Biochemist: The target is human thioredoxin domain-containing protein 8: MVQIIKDTNEFKTFLTAAGHKLAVVQFSSKRCGPCKRMFPVFHAMSVKYQNVFFANVDVNNSPELAETCHIKTIPTFQMFKKSQKVTLFSRIKRIICCYRSGFMSNLIFEFCGADAKKLEAKTQELM

The starting binder is a nanobody, numbered sequentially: EVQLVESGGGLVQAGGSLRLSCAASGFTFSVLEDYWYRQAPGKQRVVVASIDSRGSTDYSNSVKGRFTISRDNAKNTVYLQMNSLKPEDTAVYYCARQDADGDVAYLHWGQGTQVTVSS

Here is the predicted structure of the unmutated complex.
Amino acid sequence: MVQIIKDTNEFKTFLTAAGHKLAVVQFSSKRCGPCKRMFPVFHAMSVKYQNVFFANVDVNNSPELAETCHIKTIPTFQMFKKSQKVTLFSRIKRIICCYRSGFMSNLIFEFCGADAKKLEAKTQELM
Amino acid sequence: EVQLVESGGGLVQAGGSLRLSCAASGFTFSVLEDYWYRQAPGKQRVVVASIDSRGSTDYSNSVKGRFTISRDNAKNTVYLQMNSLKPEDTAVYYCARQDADGDVAYLHWGQGTQVTVSS
């Protein structure tokens, strides 16, 4: 099931609910062609990987959240997990997104573009 | 990189009008949609008007009938005509553009222009 996140509080609640499990967040808009291609893929993955949390943020409805997470392109997929080790990638993004929002989860991977194979491969790798 | 620069903000009395301009410069891919957002003090930034690539417009209920978004493609400029202004329209107004090059859409934001409506 893909959860709809509207603001920073809902984002924080979502990551807290995921706990130690992988959380995958899609930043998108409804009229973005590449985003439209990914919606059915993202939904199918949410059904297939029931041990993974999936959410969508509409950047038009939630522009401040998109700004806080430094979203410059869509679709963008951010992956979060509670981890004992902090990677260089997650340290850069954590300072801006997770720390300012009070999140306990680390951003462990991010990529842009409508790449369904990459999305599924990374979900399988990081779950 | 696309740059968006808003202008036309200022102080106006209730019932008055203002026209905001958003001049886009730099390279632009295929425009998907242009937006005007506003952020009132202590509030979240929200969409008040949008215009898509076909010229179809949409408005928030709070401004419908009073505000008109338009685009001049030759000047690469988006406008917001604001009529019958109310004190609750006081906000920083931002233009935003989404354009695409096939596999991604890019998000561009202006820096904002202050609109203050006095009673």
């Amino acid at each position: 099931m893909v959860q709809i996140i509207k603001d920073t509080n809902e984002f924080k609640t979502f990551l807290t609910a995921a706990g130690h499990k992988l959380a995958v967040v899609q930043f998108s808009s409804k009229r973005c062609g590449p985003c439209k291609r990914m919606f059915p893929v993202f939904h199918a993955m949410s059904v297939k990987y029931q041990n993974v949390f999936f959410a969508n943020v509409d950047v038009n409805n939630s522009p401040e959240l998109a700004e806080t997470c430094h979203i410059k392109t869509i679709p963008t997929f951010q992956m979060f997990k509670k981890s004992q080790k902090v990677t260089l990638f997650s340290r850069i993004k954590r300072i801006i997104c997770c720390y300012r929002s009070g999140f306990m989860s680390n951003l462990i991977f991010e990529f842009c573009g409508a790449d369904a194979k990459k999305l599924e491969a990374k979900t399988q790798e990081l779950m | 990189e696309v740059q968006l620069v808003e202008s036309g903000g200022g102080l106006v009395q209730a019932g008055g009008s203002l026209r905001l301009s958003c001049a886009a410069s730099g390279f632009t891919f295929s425009v998907l949609e242009d937006y005007w957002y506003r952020q009132a003090p202590g509030k979240q930034r929200v969409v008040v008007a949008s215009i898509d690539s076909r010229g179809s417009t949409d408005y928030s209920n709070s401004v419908k009938g009073r505000f008109t978004i338009s685009r001049d493609n030759a000047k690469n400029t988006v406008y917001l005509q604001m009529n019958s202004l109310k004190p609750e329209d006081t906000a920083v107004y931002y233009c935003a553009r989404q354009d695409a090059d096939g596999d991604v859409a890019y998000l561009h934001w202006g820096q904002g222009t202050q609109v203050t409506v006095s009673s």

How does it sit?

Structural biologist: Its CDR3 pairs backbones with target Lys72 and Ile74, laying binder Ala105 and Leu107 on a largely hydrophobic patch. Binder Tyr35, Tyr37 and Trp109 cover target Asn60 and Pro63, while acidic side chains meet target Arg31 and Arg37. All structures and outcomes here are computed, not measured.

Biochemist: Does D52S+Q98H+A105V weaken the interaction?

Structural biologist: No, the predicted interaction tightens greatly, and all three edits stay. Binder Ser52 gives up a salt bridge to target Arg31, and His98 trades hydrogen bonds to target Ser29 and Asn60 for light contact with Val59 and Asn60. Binder Val105 may fill the space against target Cys32 and Ile74 better than alanine, but no edit is isolated here.

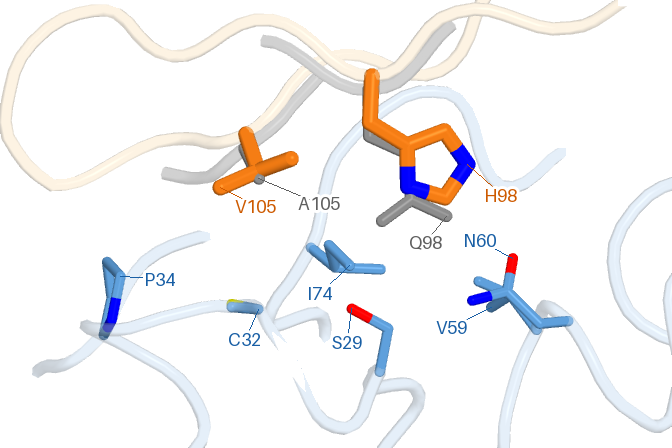
A105V and Q98H near target Cys32, Asn60 and Ile74, with old side chains gray, new ones orange and target residues blue. Each close-up shows one of several predicted models, with close polar atoms joined by dashes; the text follows the consensus of the predictions, so the two can differ.

Biochemist: After V31T+S56R+V104I, does binding go down?

Structural biologist: No, predicted binding stays level, so these are dropped. Binder position 31 still makes no steady contact, Ile104 rests on target Thr73 as valine does, and the new arginine approaches the like-charged target Arg31.

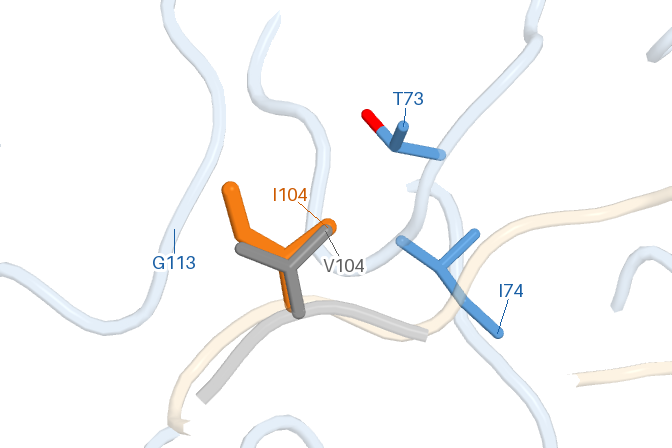
V104I beside target Thr73.

Biochemist: Should H98Q+V105A+L107E bind worse than the best design so far?

Structural biologist: Yes, far worse by prediction, with no reliable placement. Replacing binder Leu107 with a charge probably suits target Val59 and Ile74 poorly, though the two reversions may also contribute.

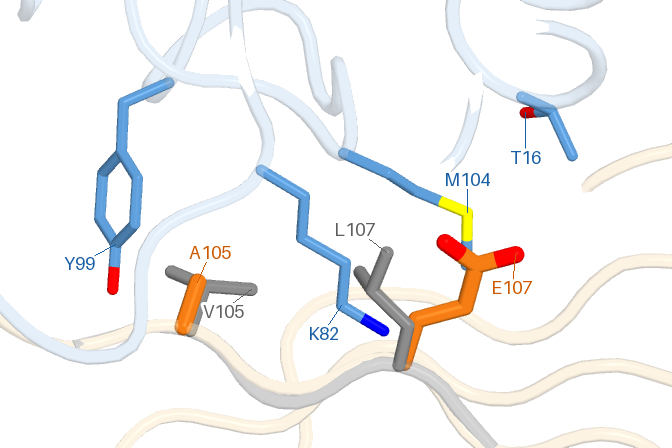
L107E and V105A near target Lys82 and Tyr99, with the old binder overlaid on the new pose.

Biochemist: Does S53N+S56R+V104I weaken the interaction?

Structural biologist: No, the modelled interaction tightens, and these carry forward. Binder Asn53 and Arg56 make no lasting contact, and Ile104 stays against target Thr73, so the contacts leave the gain unexplained.

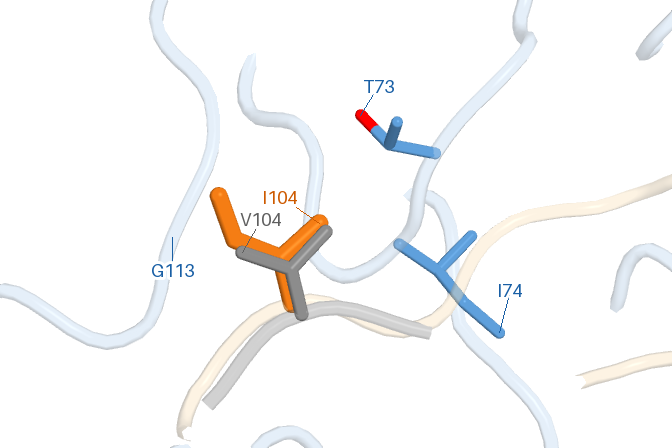
V104I with target Thr73, Ile74 and Gly113.

Biochemist: Does binding fall after D103L?

Structural biologist: No, it is predicted to hold level, and aspartate stays. Leucine loses the salt bridge to target Arg37 and only grazes Pro34. That bridge seems dispensable, or new packing elsewhere compensates.

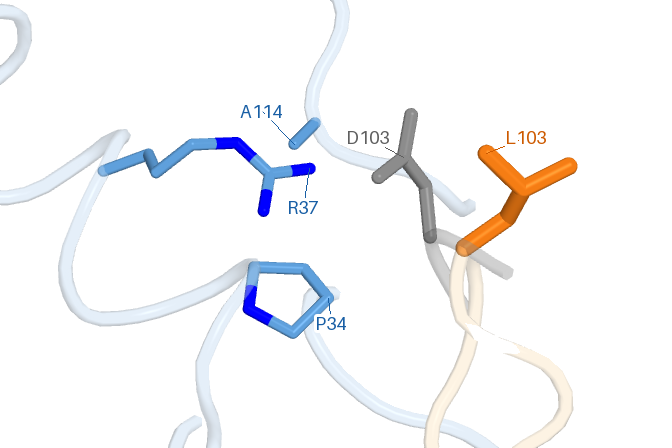
D103L near target Pro34 and Arg37.

Biochemist: Should E33Q+D58Y+H98Y bind worse?

Structural biologist: Yes, it is expected to bind far worse. Binder Tyr98 gains packing and a hydrogen bond at target Asn60, but binder positions 33 and 58 both lose salt bridges to target Arg31. Lost charge pairing or the larger ring could be responsible.

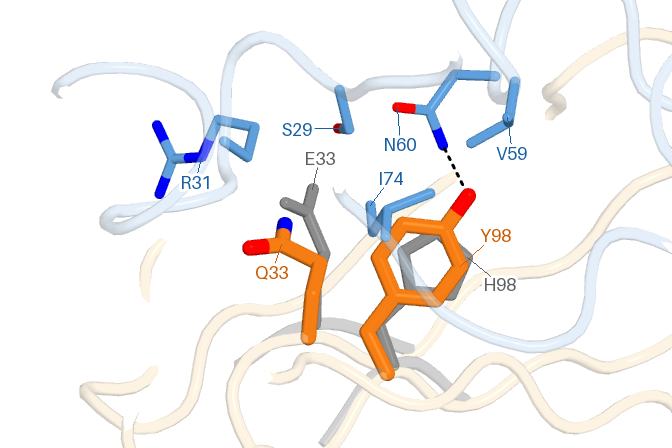
H98Y and E33Q near target Arg31, Val59 and Asn60.

Biochemist: Does L107V weaken the interaction?

Structural biologist: Yes, the prediction is much weaker. Valine keeps the backbone hydrogen bond to target Lys72 but no longer reaches Val59, and binder Trp109 leaves target Pro63. Leucine's reach across this hydrophobic patch appears important.

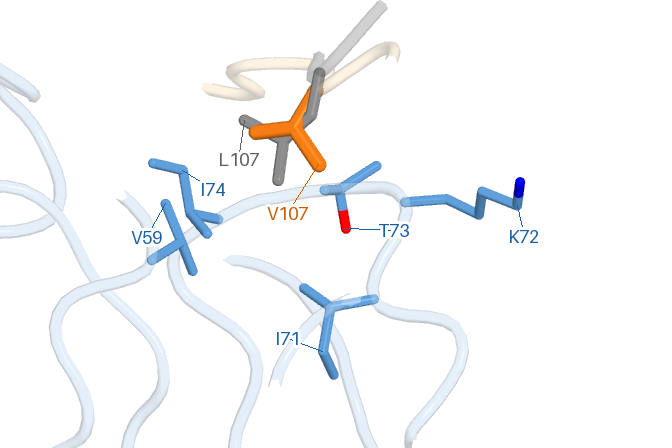
L107V among target Val59, Lys72 and Ile74.

Biochemist: After E33L+H98Q+V105A, does binding go down?

Structural biologist: Yes, computed binding drops sharply. Binder Leu33 cannot form the salt bridge with target Arg31, and Ala105 loses contact with target Cys32. Binder Gln98 regains its hydrogen bonds, apparently without making up the difference.

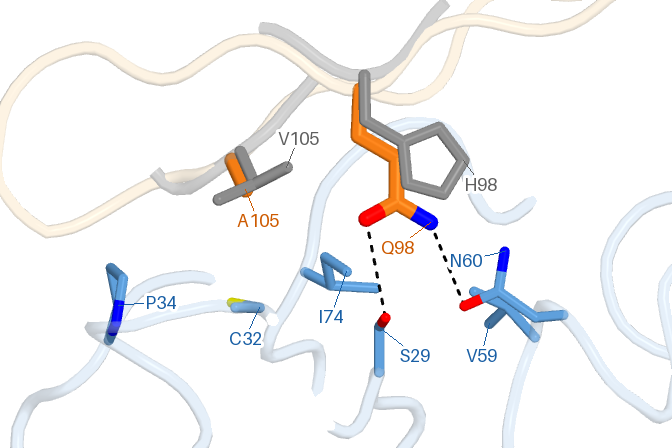
V105A and H98Q near target Ser29, Cys32 and Asn60.

Biochemist: Should Y106S bind worse than the best design so far?

Structural biologist: No, it is predicted to bind slightly better, and serine is kept. Tyrosine lies against target Thr73, whereas serine just brushes it and Lys72. The ring seems unnecessary, though the contacts don't explain the gain.

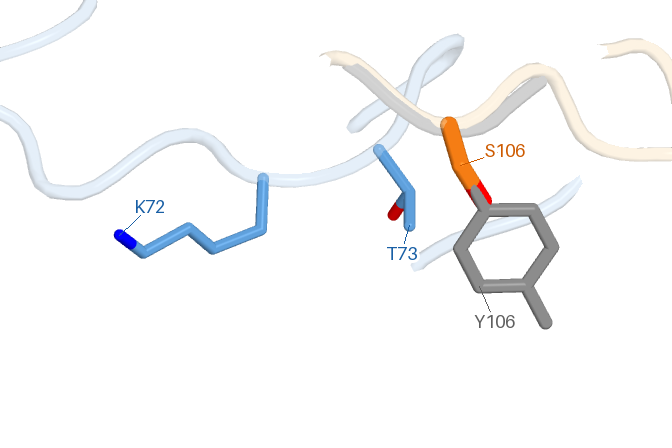
Y106S beside target Lys72 and Thr73.

Biochemist: Does I104Y weaken the interaction?

Structural biologist: No, the modelled interaction is essentially unaffected, so isoleucine remains. Either side chain leans on target Thr73, suggesting a tolerant position.

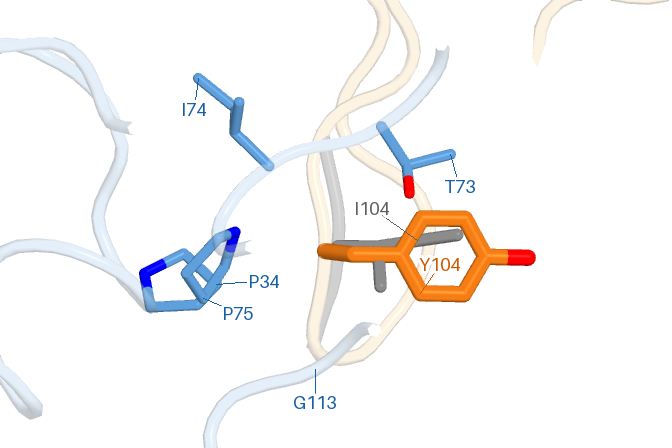
I104Y near target Thr73 and Pro75.

Biochemist: Does binding drop after E33Y+S52Q+V105I?

Structural biologist: Yes, predicted binding falls steeply, and the pose becomes uncertain. The binder loses an acidic partner for target Arg31, and isoleucine may crowd target Cys32 and Ile74, but the effects cannot be separated.

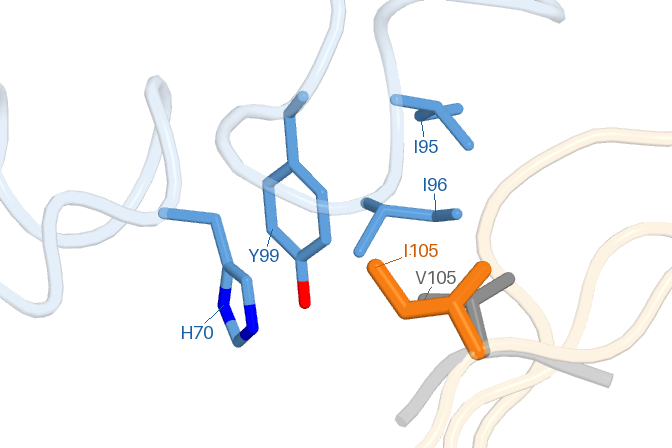
V105I near target His70 and Ile95, with the old binder overlaid on the new pose.

Biochemist: Should S52E+G102L+V105W bind worse?

Structural biologist: Yes, far worse in the prediction, without a dependable pose. Binder Gly102 skims target Pro34 and Val105 sits against target Cys32 and Ile74, so added bulk plausibly disrupts the loop's fit.

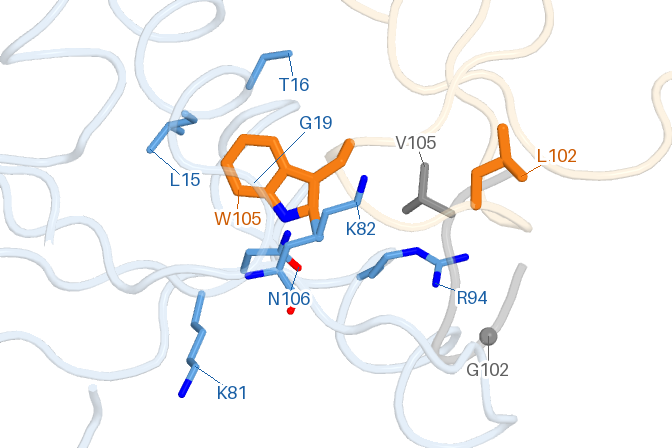
V105W and G102L near target Thr16 and Lys82, with the old binder overlaid on the new pose.

Biochemist: Does S52D+I104M+V105L weaken the interaction?

Structural biologist: Yes, it is predicted to weaken greatly, again with uncertain placement. Enlarging binder Val105 is a recurring feature, suggesting limited room beside target Ile74, although other edits always accompany it.

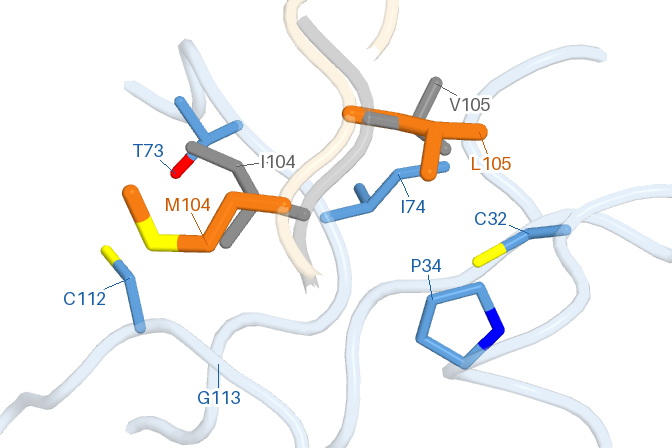
V105L and I104M near target Cys32, Thr73 and Ile74.

Biochemist: After S52D alone, does binding go down?

Structural biologist: No, computed binding stays level, and serine remains. Aspartate restores the salt bridge to target Arg31 without apparent benefit. That points to Q98H, A105V or both as the source of the earlier gain.

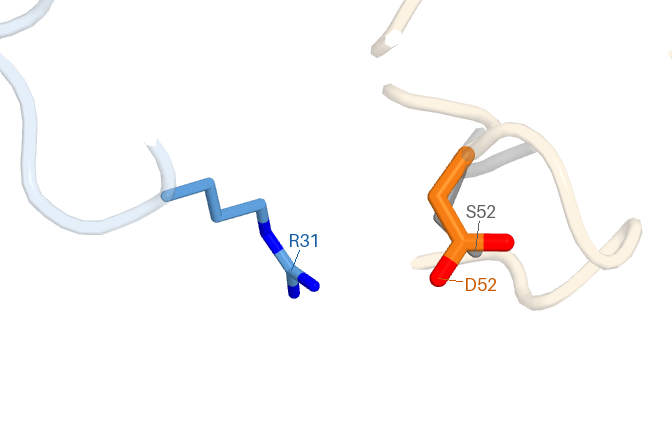
S52D beside target Arg31.

Biochemist: Should Y35D+H98L+L107I bind worse?

Structural biologist: Yes, predicted binding is far worse, with no trustworthy pose. The binder loses Tyr35, which packs against and hydrogen-bonds to target Asn60, while both edited side chains facing target Val59 change shape. Any of these could matter.

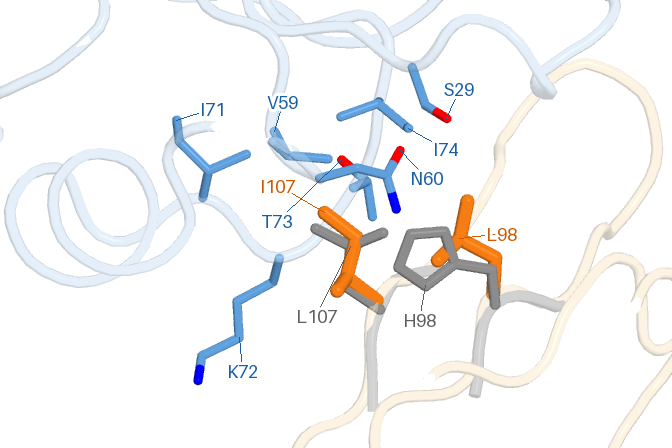
L107I and H98L near target Val59, Asn60 and Ile74.

Biochemist: Does L32Y+D103L+I104W weaken the interaction?

Structural biologist: Yes, the modelled interaction is much weaker. Binder Trp104 reaches target Gly113, but binder position 32 leaves target Arg31, and neighbouring Glu33 loses its salt bridge. Since D103L alone changes little, the new aromatics are likelier causes.

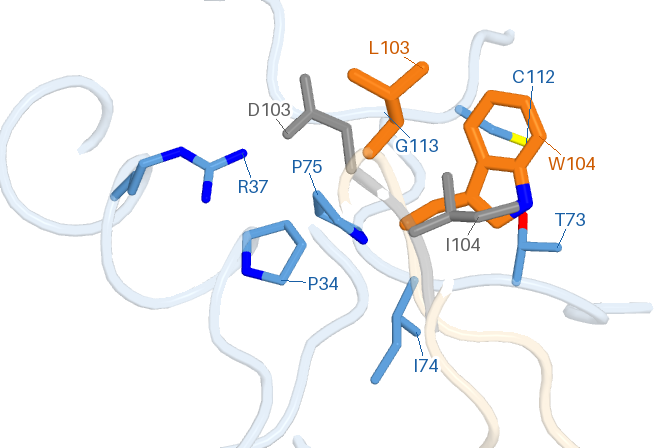
I104W and D103L near target Arg37, Thr73 and Gly113.

Biochemist: Does binding fall after E33L+I104V+S106Y?

Structural biologist: Yes, slightly, in the prediction. Binder Val104 and Tyr106 both lie on target Thr73, and Leu33 still contacts target Arg31 without a salt bridge. Binder Asp58 and Ser50 now engage that arginine, perhaps cushioning the loss.

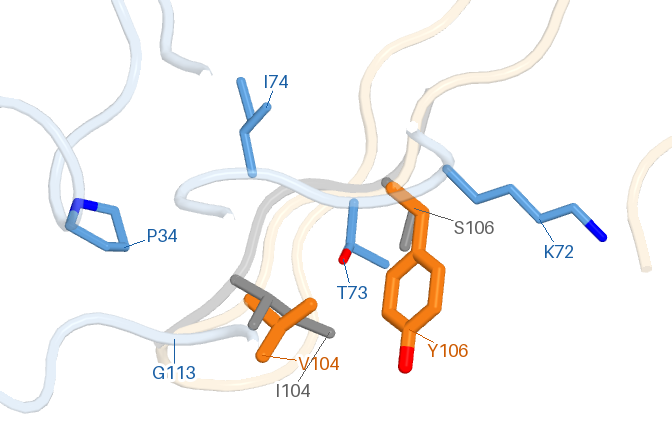
I104V and S106Y near target Lys72 and Thr73.

Biochemist: Should H98T bind worse than the best design so far?

Structural biologist: Yes, it is expected to be far worse. Threonine loses histidine's light contact with target Val59 and Asn60. Binder Tyr35 also loses its hydrogen bond to target Asn60, and Arg45 switches from target Glu67 to Glu64. Histidine may therefore help seat the surrounding interface.

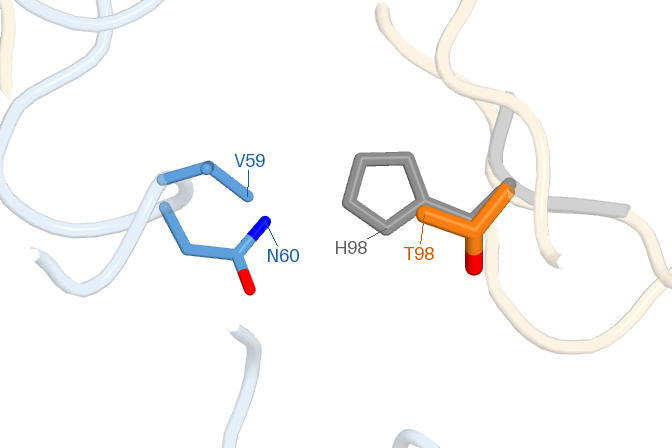
H98T beside target Val59 and Asn60.

Biochemist: Which design comes out best overall?

Structural biologist: The one carrying D52S+S53N+S56R+Q98H+V104I+A105V+Y106S, predicted to bind far better than the start, with a confidently modelled interface: EVQLVESGGGLVQAGGSLRLSCAASGFTFSVLEDYWYRQAPGKQRVVVASISNRGRTDYSNSVKGRFTISRDNAKNTVYLQMNSLKPEDTAVYYCARHDADGDIVSLHWGQGTQVTVSS

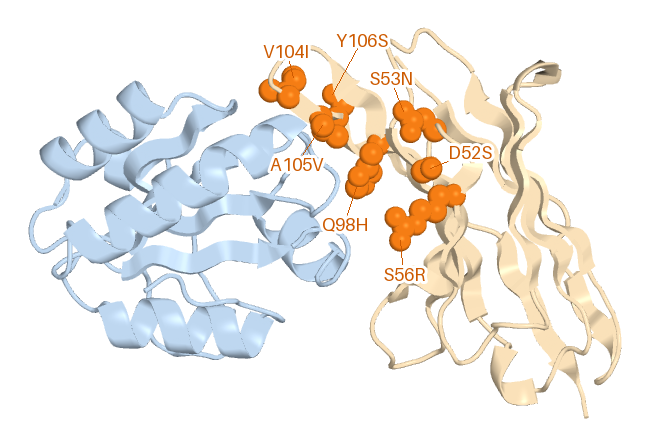
The final complex, with the target pale blue, the binder pale orange and side chains changed from the start as orange spheres.

Biochemist: What does this target want from a binder?

Structural biologist: The predictions favor a CDR3 paired with the backbone of target Lys72 and Ile74, carrying closely fitted hydrophobic side chains: valine at binder position 105 and leucine at 107. They favor histidine at binder position 98, with Tyr35, Tyr37 and Trp109 retained over target Asn60 and Pro63. Binder Glu33 supplies an acidic partner for target Arg31, and binder Arg45 a basic one for target Glu67.

Binder positions 52, 103, 104 and 106 are more forgiving, and an extra salt bridge need not help. The predictions argue against shortening binder Leu107 or His98 and, less certainly because those edits come in groups, against enlarging Val105, putting a charge at 107 or stripping the acids around target Arg31.